Student: The target is a YlbF family regulator from the Terrabacteria group, possibly just one domain of it: MSIEDYSTELIKTAKELKELAFEYKKARADYSQALNGLITLIHKASLAGDKASFDNKIPKLLETQFKDEAAMLIKQFHGSQALYKGLEEVLKAYQAHISGIQSVIKYNLSGEIAEATKHKYGGN

The starting nanobody, numbered sequentially along its chain, is: EVQLVESGGGQVETGGSLRLSCQASGSTFSEYLMAWFRQRPGKEREFVATISRSSSITTYGSSVKGRFTISRDNAKSTVYLQMNSLKPEDTAVYYCYALKGPSSSWGQGTQVTVSS

Modelled complex:
């Protein structure tokens, strides 16, 4: 793979990374919105004093007058969580790919600069 | 919006192999990051694998790394999941997922059952 090929791959990868980062941020926001909605329903259903954990309180909402809203929020909560956790792994892979390409480019440029410097200042 | 249809699910014995396919239609497939997720019985949906638009970057969940391979054929608008060395804990509904900027879509899912 040539230096030009590495540079092209870097640009493409960085562009995709920006799009993925935006989707990650949106998925995190959807998760937070669903979380806050579920906390509100837990209080409305008088489950805040229940000693069960948050995760164990969530299905109890389906046995209350809030069941329809709870079902919708539970779907959003778990769906957005799966998505943003998956995108975290993808973002890590893109960052690692970019770093690898940058190192190869930097190494090759350092060698070219060193050779050019020998020609410019080298002399005897 | 892109529409996604999974196929290739079924029953297989422990140690066996299956190849899942996801056919995309209704949009330009090459512009999408493609992924597989799964939902095991009694569990929430979880990440399995992704492949970038150019196929240059693939990512796997820790439980499937080394056993599963994601690939794509942009000419056929299809993404694949080759599943080798299957275990009973791989039993799940497998979902295809497509992402392009603000646009995303899920397939209907295909059942994979791994018997002991």
């Amino acid at each position: 793979m040539s230096i030009e090929d590495y540079s092209t791959e870097l640009i493409k990868t960085a562009k995709e990374l920006k799009e993925l980062a935006f989707e990650y941020k949106k998925a995190r926001a959807d998760y937070s919105q669903a979380l806050n909605g579920l906390i509100t329903l837990i209080h409305k259903a008088s489950l805040a004093g229940d000693k069960a954990s948050f995760d164990n309180k969530i299905p109890k909402l389906l046995e209350t007058q809030f069941k329809d809203e709870a079902a919708m929020l539970i779907k959003q909560f778990h769906g957005s969580q799966a998505l943003y956790k998956g995108l975290e792994e993808v973002l890590k892979a893109y960052q690692a790919h970019i770093s690898g390409i940058q190192s190869v480019i930097k190494y090759n440029l350092s060698g070219e600069i060193a050779e050019a410097t020998k020609h410019k200042y080298g002399g005897n | 919006e892109v529409q996604l249809v999974e196929s290739g699910g079924g029953q297989v014995e422990t140690g066996g192999s299956l190849r899942l396919s996801c056919q995309a239609s209704g949009s330009t497939f090459s512009e999408y990051l493609m992924a597989w997720f799964r939902q095991r019985p009694g569990k929430e949906r979880e990440f399995v694998a992704t492949i970038s638009r150019s196929s240059s970057i693939t990512t796997y969940g820790s439980s499937v790394k080394g056993r599963f391979t994601i690939s794509r054929d942009n000419a056929k608008s299809t993404v694949y999941l080759q599943m080798n060395s299957l275990k009973p804990e791989d039993t799940a509904v497998y979902y295809c997922y497509a992402l392009k900027g603000p646009s995303s879509s899920w397939g209907q899912g295909t059942q994979v059952t791994v018997s002991s």

Tutor: All structures and outcomes here are computer predictions rather than measurements.

Student: What does S52->K do in the binder's CDR2?

Tutor: The mutant ranks far lower than the starting baseline. S52 only grazes the target's E16 and Y94, and with lysine the model finds no reliable placement. The site may lack room for a long side chain.

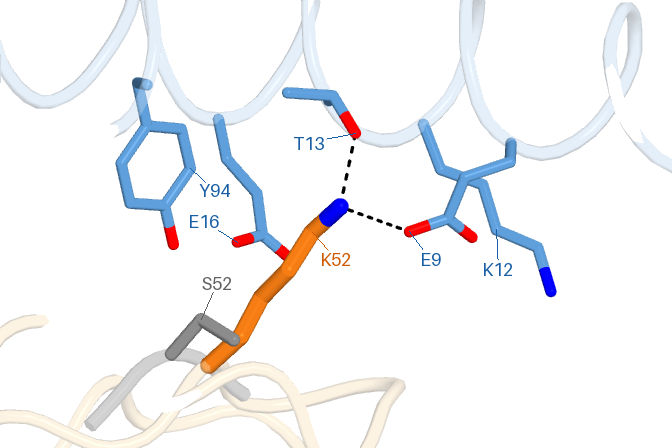
S52->K near target E9, K12, T13, E16 and Y94, with the old side chain gray, the new one orange and target residues blue. Here and below, any dashes link polar atoms that lie close in one sampled model; the text goes by what most predictions agree on, which may be fewer bonds.

Student: How about R53->I + P102->L?

Tutor: By the model, this mutant is less likely to bind. In CDR2, isoleucine still rests against target E16 but loses arginine's salt bridge to E19. In CDR3, leucine reaches target F22, where proline had no stable contact. The lost charge pair may outweigh that gain, though the substitutions aren't separated.

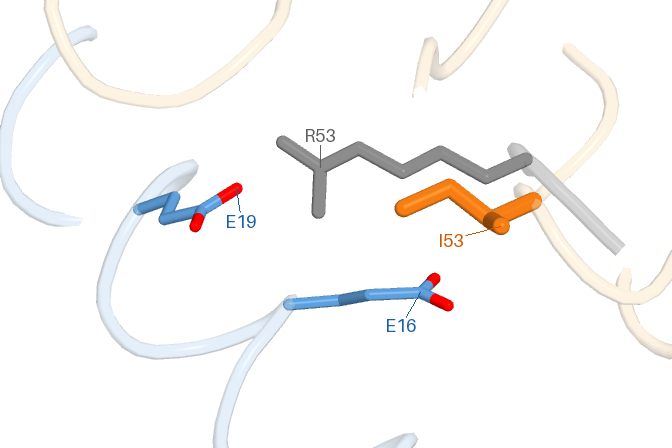
R53->I beside target E16 and E19.

Student: And S52->L?

Tutor: It ranks far lower. Serine's light contact with target E16 and Y94 gives way to an uncertain docking. Leucine is uncharged, so bulk seems a better shared explanation than lysine's charge.

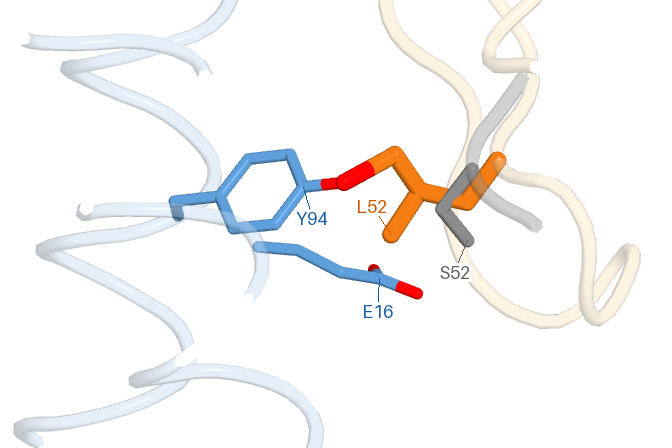
S52->L beside target E16 and Y94.

Student: What happens with S52->T + S56->F?

Tutor: The model finds binding much less likely and cannot settle on a pose. Threonine adds a branch at 52, while phenylalanine lacks the hydroxyl that S56, also in CDR2, uses to hydrogen-bond with target E9. Either could be responsible.

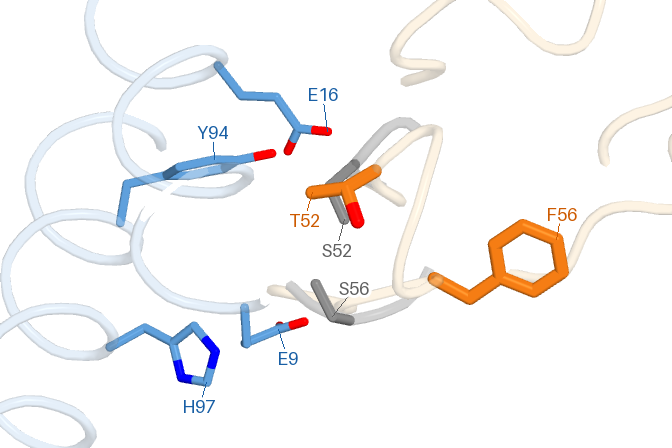
S52->T + S56->F near target E9, E16, Y94 and H97.

Student: What about L33->S + P102->R?

Tutor: This mutant ranks higher and becomes the baseline. In CDR1, position 33 trades packing against target L20 for a hydrogen bond to E16, while R102 lies against target F22. The binder's L99 now covers L20, and its R53 backbone bonds to E16. Neither substitution can claim the credit alone.

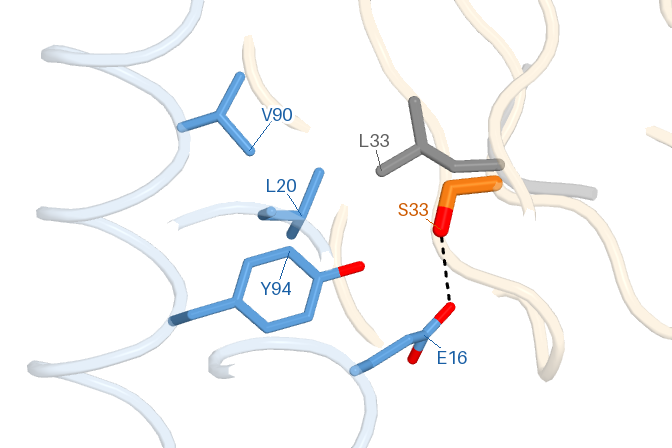
L33->S near target E16, L20, V90 and Y94.

Student: How does L99->R + K100->R fare in CDR3?

Tutor: Far lower than the baseline. R99 touches target L20 and E23 just as leucine does, while position 100 loses its faint contact with E19. Those contacts hardly explain the drop, though a charge beside nonpolar L20 may be costly.

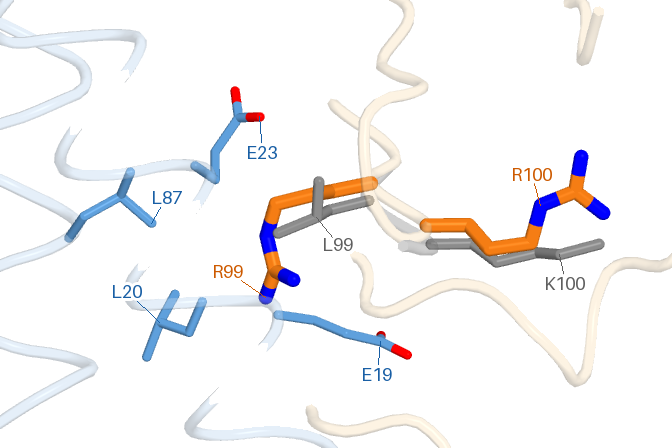
L99->R + K100->R near target E19, L20, E23 and L87.

Student: And S33->N?

Tutor: It is much less likely to bind, by the model. Asparagine hydrogen-bonds to target Y94 instead of E16. The binder's R53 also loses its backbone bond to E16, although S54 gains contact with target K12. Switching partners may unsettle the loops around E16.

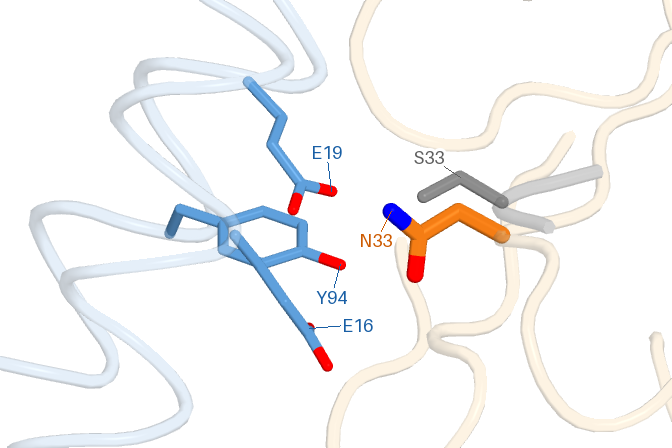
S33->N near target E16, E19 and Y94.

Student: What comes of S54->L + R102->Y?

Tutor: The pair ranks lower. Position 54, in CDR2, goes from brushing target E9 to leaning on K12, and tyrosine keeps arginine's contact with target F22. The contacts give no clear reason, but removing a positive charge near this glutamate-rich surface could matter.

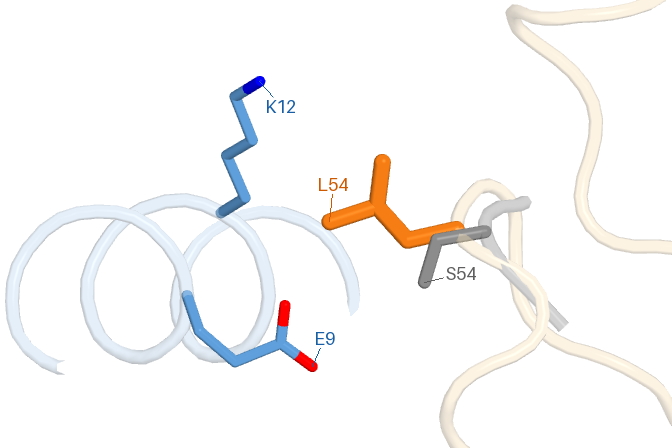
S54->L beside target E9 and K12.

Student: What about S52->H + G101->E?

Tutor: Predicted binding becomes far less likely, with no dependable pose. Histidine enlarges position 52. In CDR3, G101 hydrogen-bonds to target E19 through its backbone, so glutamate there could bring like charges together. Both are plausible culprits.

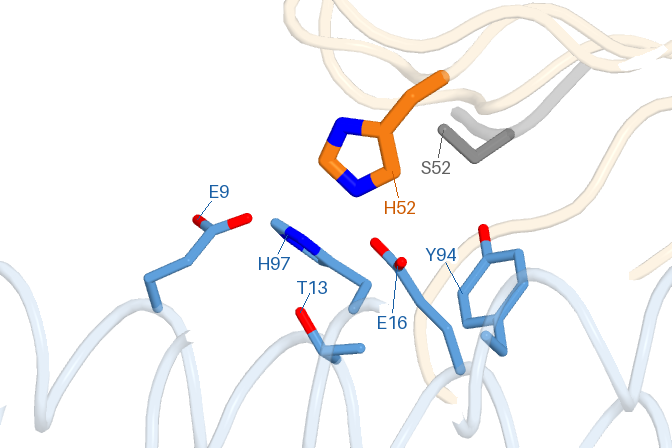
S52->H near target E9, T13, E16, Y94 and H97.

Student: And T50->F in CDR2?

Tutor: The model rates it more likely to bind, so it becomes the baseline. Threonine reaches only target V90, whereas the ring spans L20, V90 and Y94. Filling that hydrophobic patch apparently outweighs losing the binder's R53 backbone bond to E16 and T59's contact with E89.

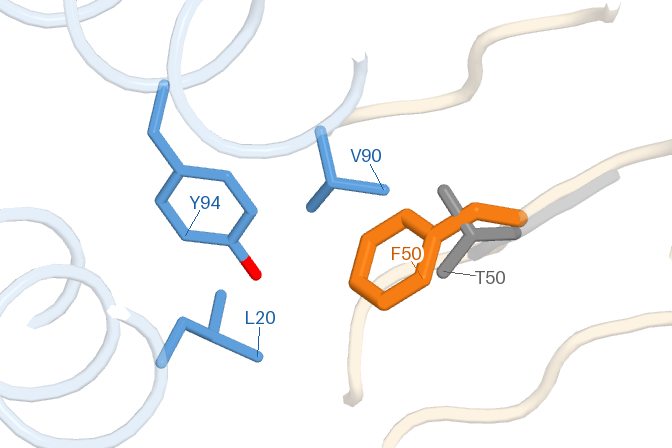
T50->F near target L20, V90 and Y94.

Student: What does I57->V change?

Tutor: The ranking barely moves, and the baseline keeps isoleucine. Both side chains sit against target A93, Y94 and H97, so this CDR2 position seems able to spare a methyl group.

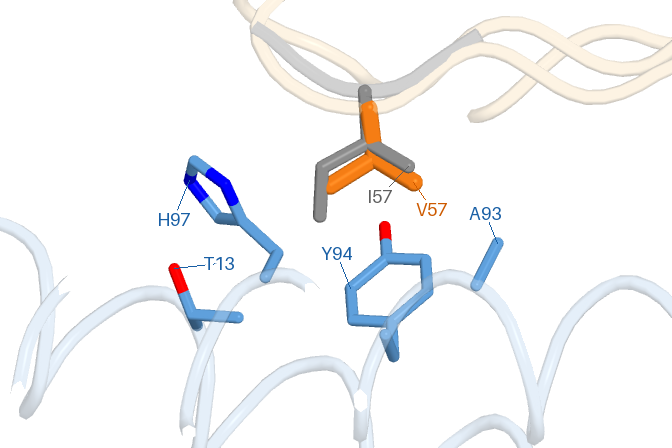
I57->V near target T13, A93, Y94 and H97.

Student: How about S33->L, restoring the original residue?

Tutor: It ranks higher and is carried forward. In the baseline with F50, serine merely skims target Y94, while leucine presses against E16 and L20. The binder's T59 regains E89 and S104 bonds to E23, though F37 loses contact with A82. Leucine probably extends the nonpolar cluster around F50, so a residue's value can depend on its neighbors.

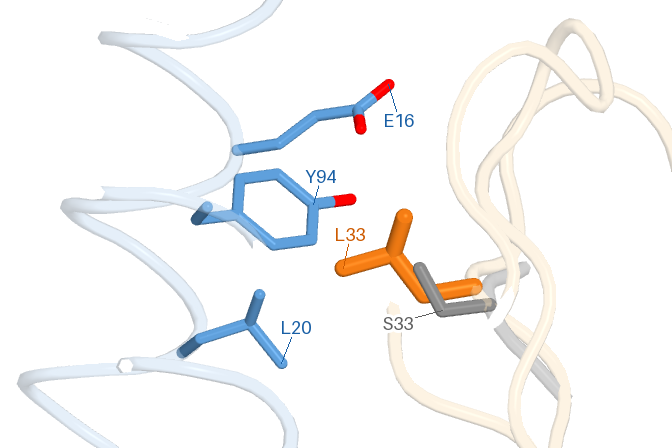
S33->L near target E16, L20 and Y94.

Student: What about S52->I + T59->Y in CDR2?

Tutor: This mutant falls far down the ranking. Isoleucine presses on target E16, and tyrosine adds V90 to threonine's contacts with E89 and A93. But the binder shifts: its L33 and R53 stop packing against E16, and S56 loses its bond to E9. The added bulk may displace these established contacts.

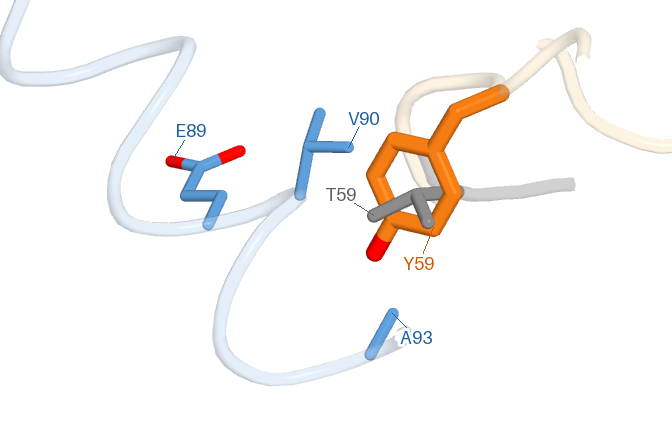
T59->Y beside target E89, V90 and A93.

Student: And T59->A?

Tutor: It is about as likely to bind, by the model, so T59 stays. Alanine only grazes target E89, V90 and A93, but the binder's F47 and I57 pick up contacts with E89 and A93 respectively, perhaps compensating.

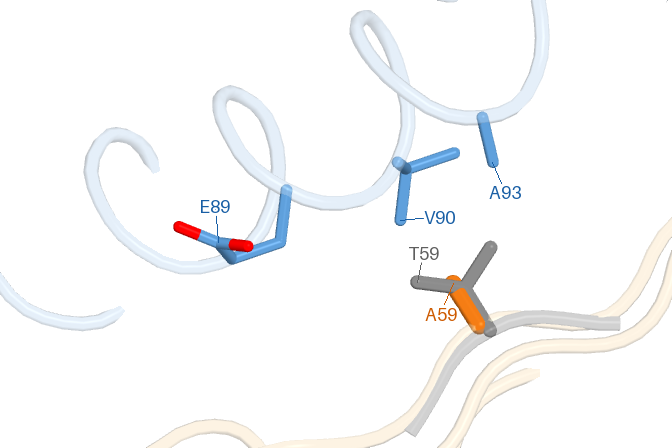
T59->A beside target E89, V90 and A93.

Student: What happens with S56->N?

Tutor: It ranks level with the baseline and isn't adopted. Asparagine preserves the hydrogen bond to target E9, and the binder's S54 gains one to K12. Either small polar side chain seems to serve.

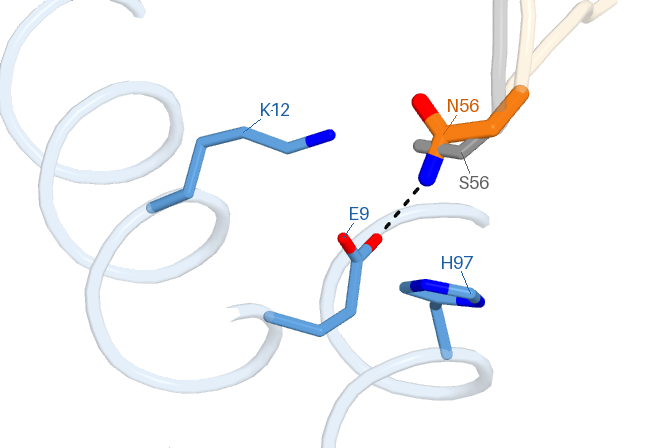
S56->N near target E9, K12 and H97.

Student: And K100->V + R102->P?

Tutor: The rank is essentially unchanged, and the baseline stands. Valine, like lysine, hardly reaches target E19. Proline only brushes target F22 and K26, where arginine rests on F22. Neither positive charge looks essential here, although opposing effects could cancel.

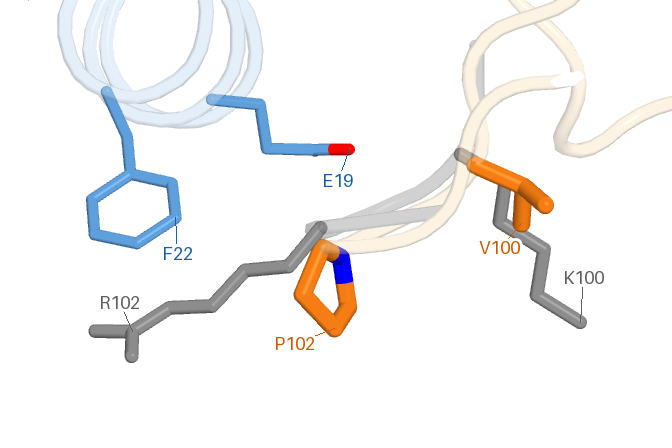
K100->V + R102->P near target E19 and F22.

Student: How does S52->Y + K100->R do?

Tutor: Binding is much less likely, by the model. Tyrosine hydrogen-bonds to target T13 and fits against E16 and Y94, while R100 makes no lasting contact. Meanwhile the binder's F50 loses L20, R53 its salt bridge to E19, and S56 its bond to E9. The ring may gain its contacts by pushing its neighbors away.

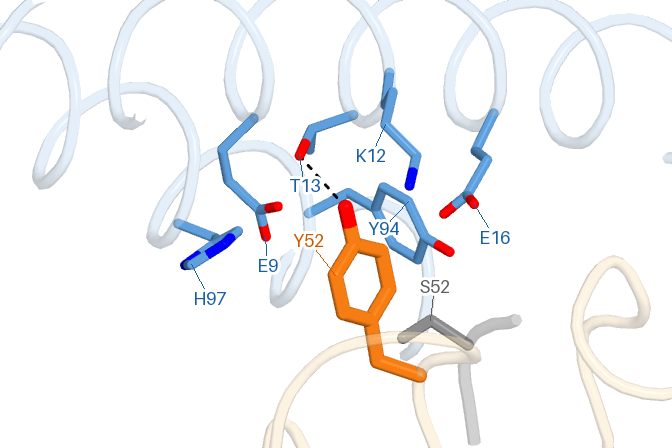
S52->Y near target E9, K12, T13, E16, Y94 and H97.

Student: What about F50->H + G101->F?

Tutor: That ranks lower. Histidine keeps target V90 and Y94 but loses L20, and F101 packs against E19 in place of glycine's backbone bond. The binder's L99 also leaves L20, and S104 loses its bond to E23. Poorer coverage of L20 may contribute, though either substitution could be the cause.

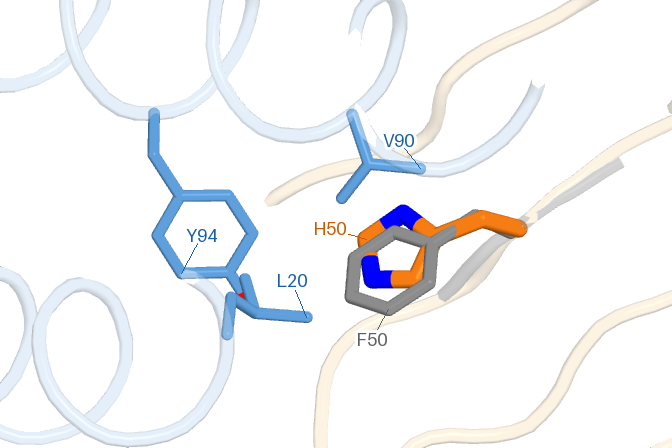
F50->H near target L20, V90 and Y94.

Student: And F50->V + S52->K?

Tutor: The model places it far lower. Valine retains only target V90. Lysine forms salt bridges with E9 and E16, bonds to T13 and packs against E16 and Y94, yet the binder's L33 loses E16, F47 loses V90 and S56 loses E9. Even well-matched charges apparently cannot make up for the disrupted fit.

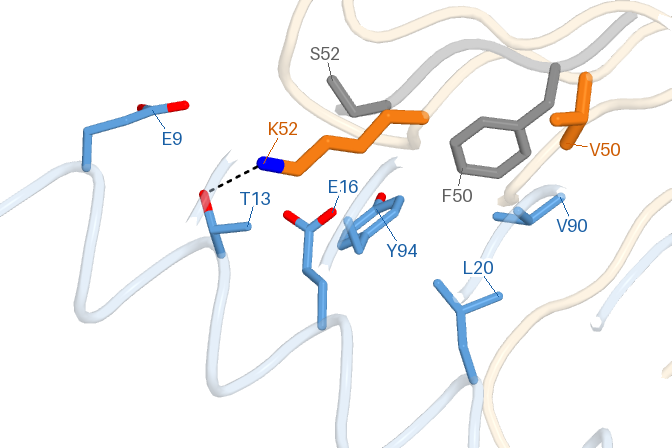
F50->V + S52->K near target E9, T13, E16, L20, V90 and Y94.

Student: Which design is best overall?

Tutor: The one carrying T50->F + P102->R, with leucine back at 33: EVQLVESGGGQVETGGSLRLSCQASGSTFSEYLMAWFRQRPGKEREFVAFISRSSSITTYGSSVKGRFTISRDNAKSTVYLQMNSLKPEDTAVYYCYALKGRSSSWGQGTQVTVSS

It ranks far above the start, with a confidently predicted interface. Of its substitutions, only T50->F shows a benefit in isolation.

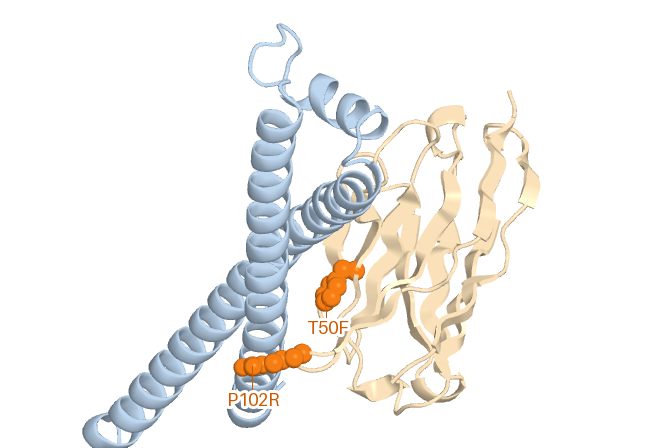
The final complex, with the target pale blue, the binder pale orange and side chains that differ from the start as orange spheres.

Student: So what does this target want from a binder?

Tutor: The predictions favor a hydrophobic center on its helices. The binder's F50 covers L20, V90 and Y94, with L33 and L99 joining it at L20. Isoleucine or valine at 57 meets Y94 and H97. Framework residues F37 and F47 rest on L83 and V90, though no mutant tests them.

Around that center, the predictions favor polar partners for the target's glutamates: R53 for E16 and E19, serine or asparagine at 56 for E9, the G101 backbone for E19, and Y97 and S104 for E23. Binder positions 59 and 102 look more forgiving, accepting alanine and proline respectively.

Above all, they favor keeping serine at 52, since every mutant with something larger there ranks far lower. They also argue against asparagine at 33 and, less firmly because the substitutions come in pairs, against shrinking F50, charging position 99, or replacing R53 or G101.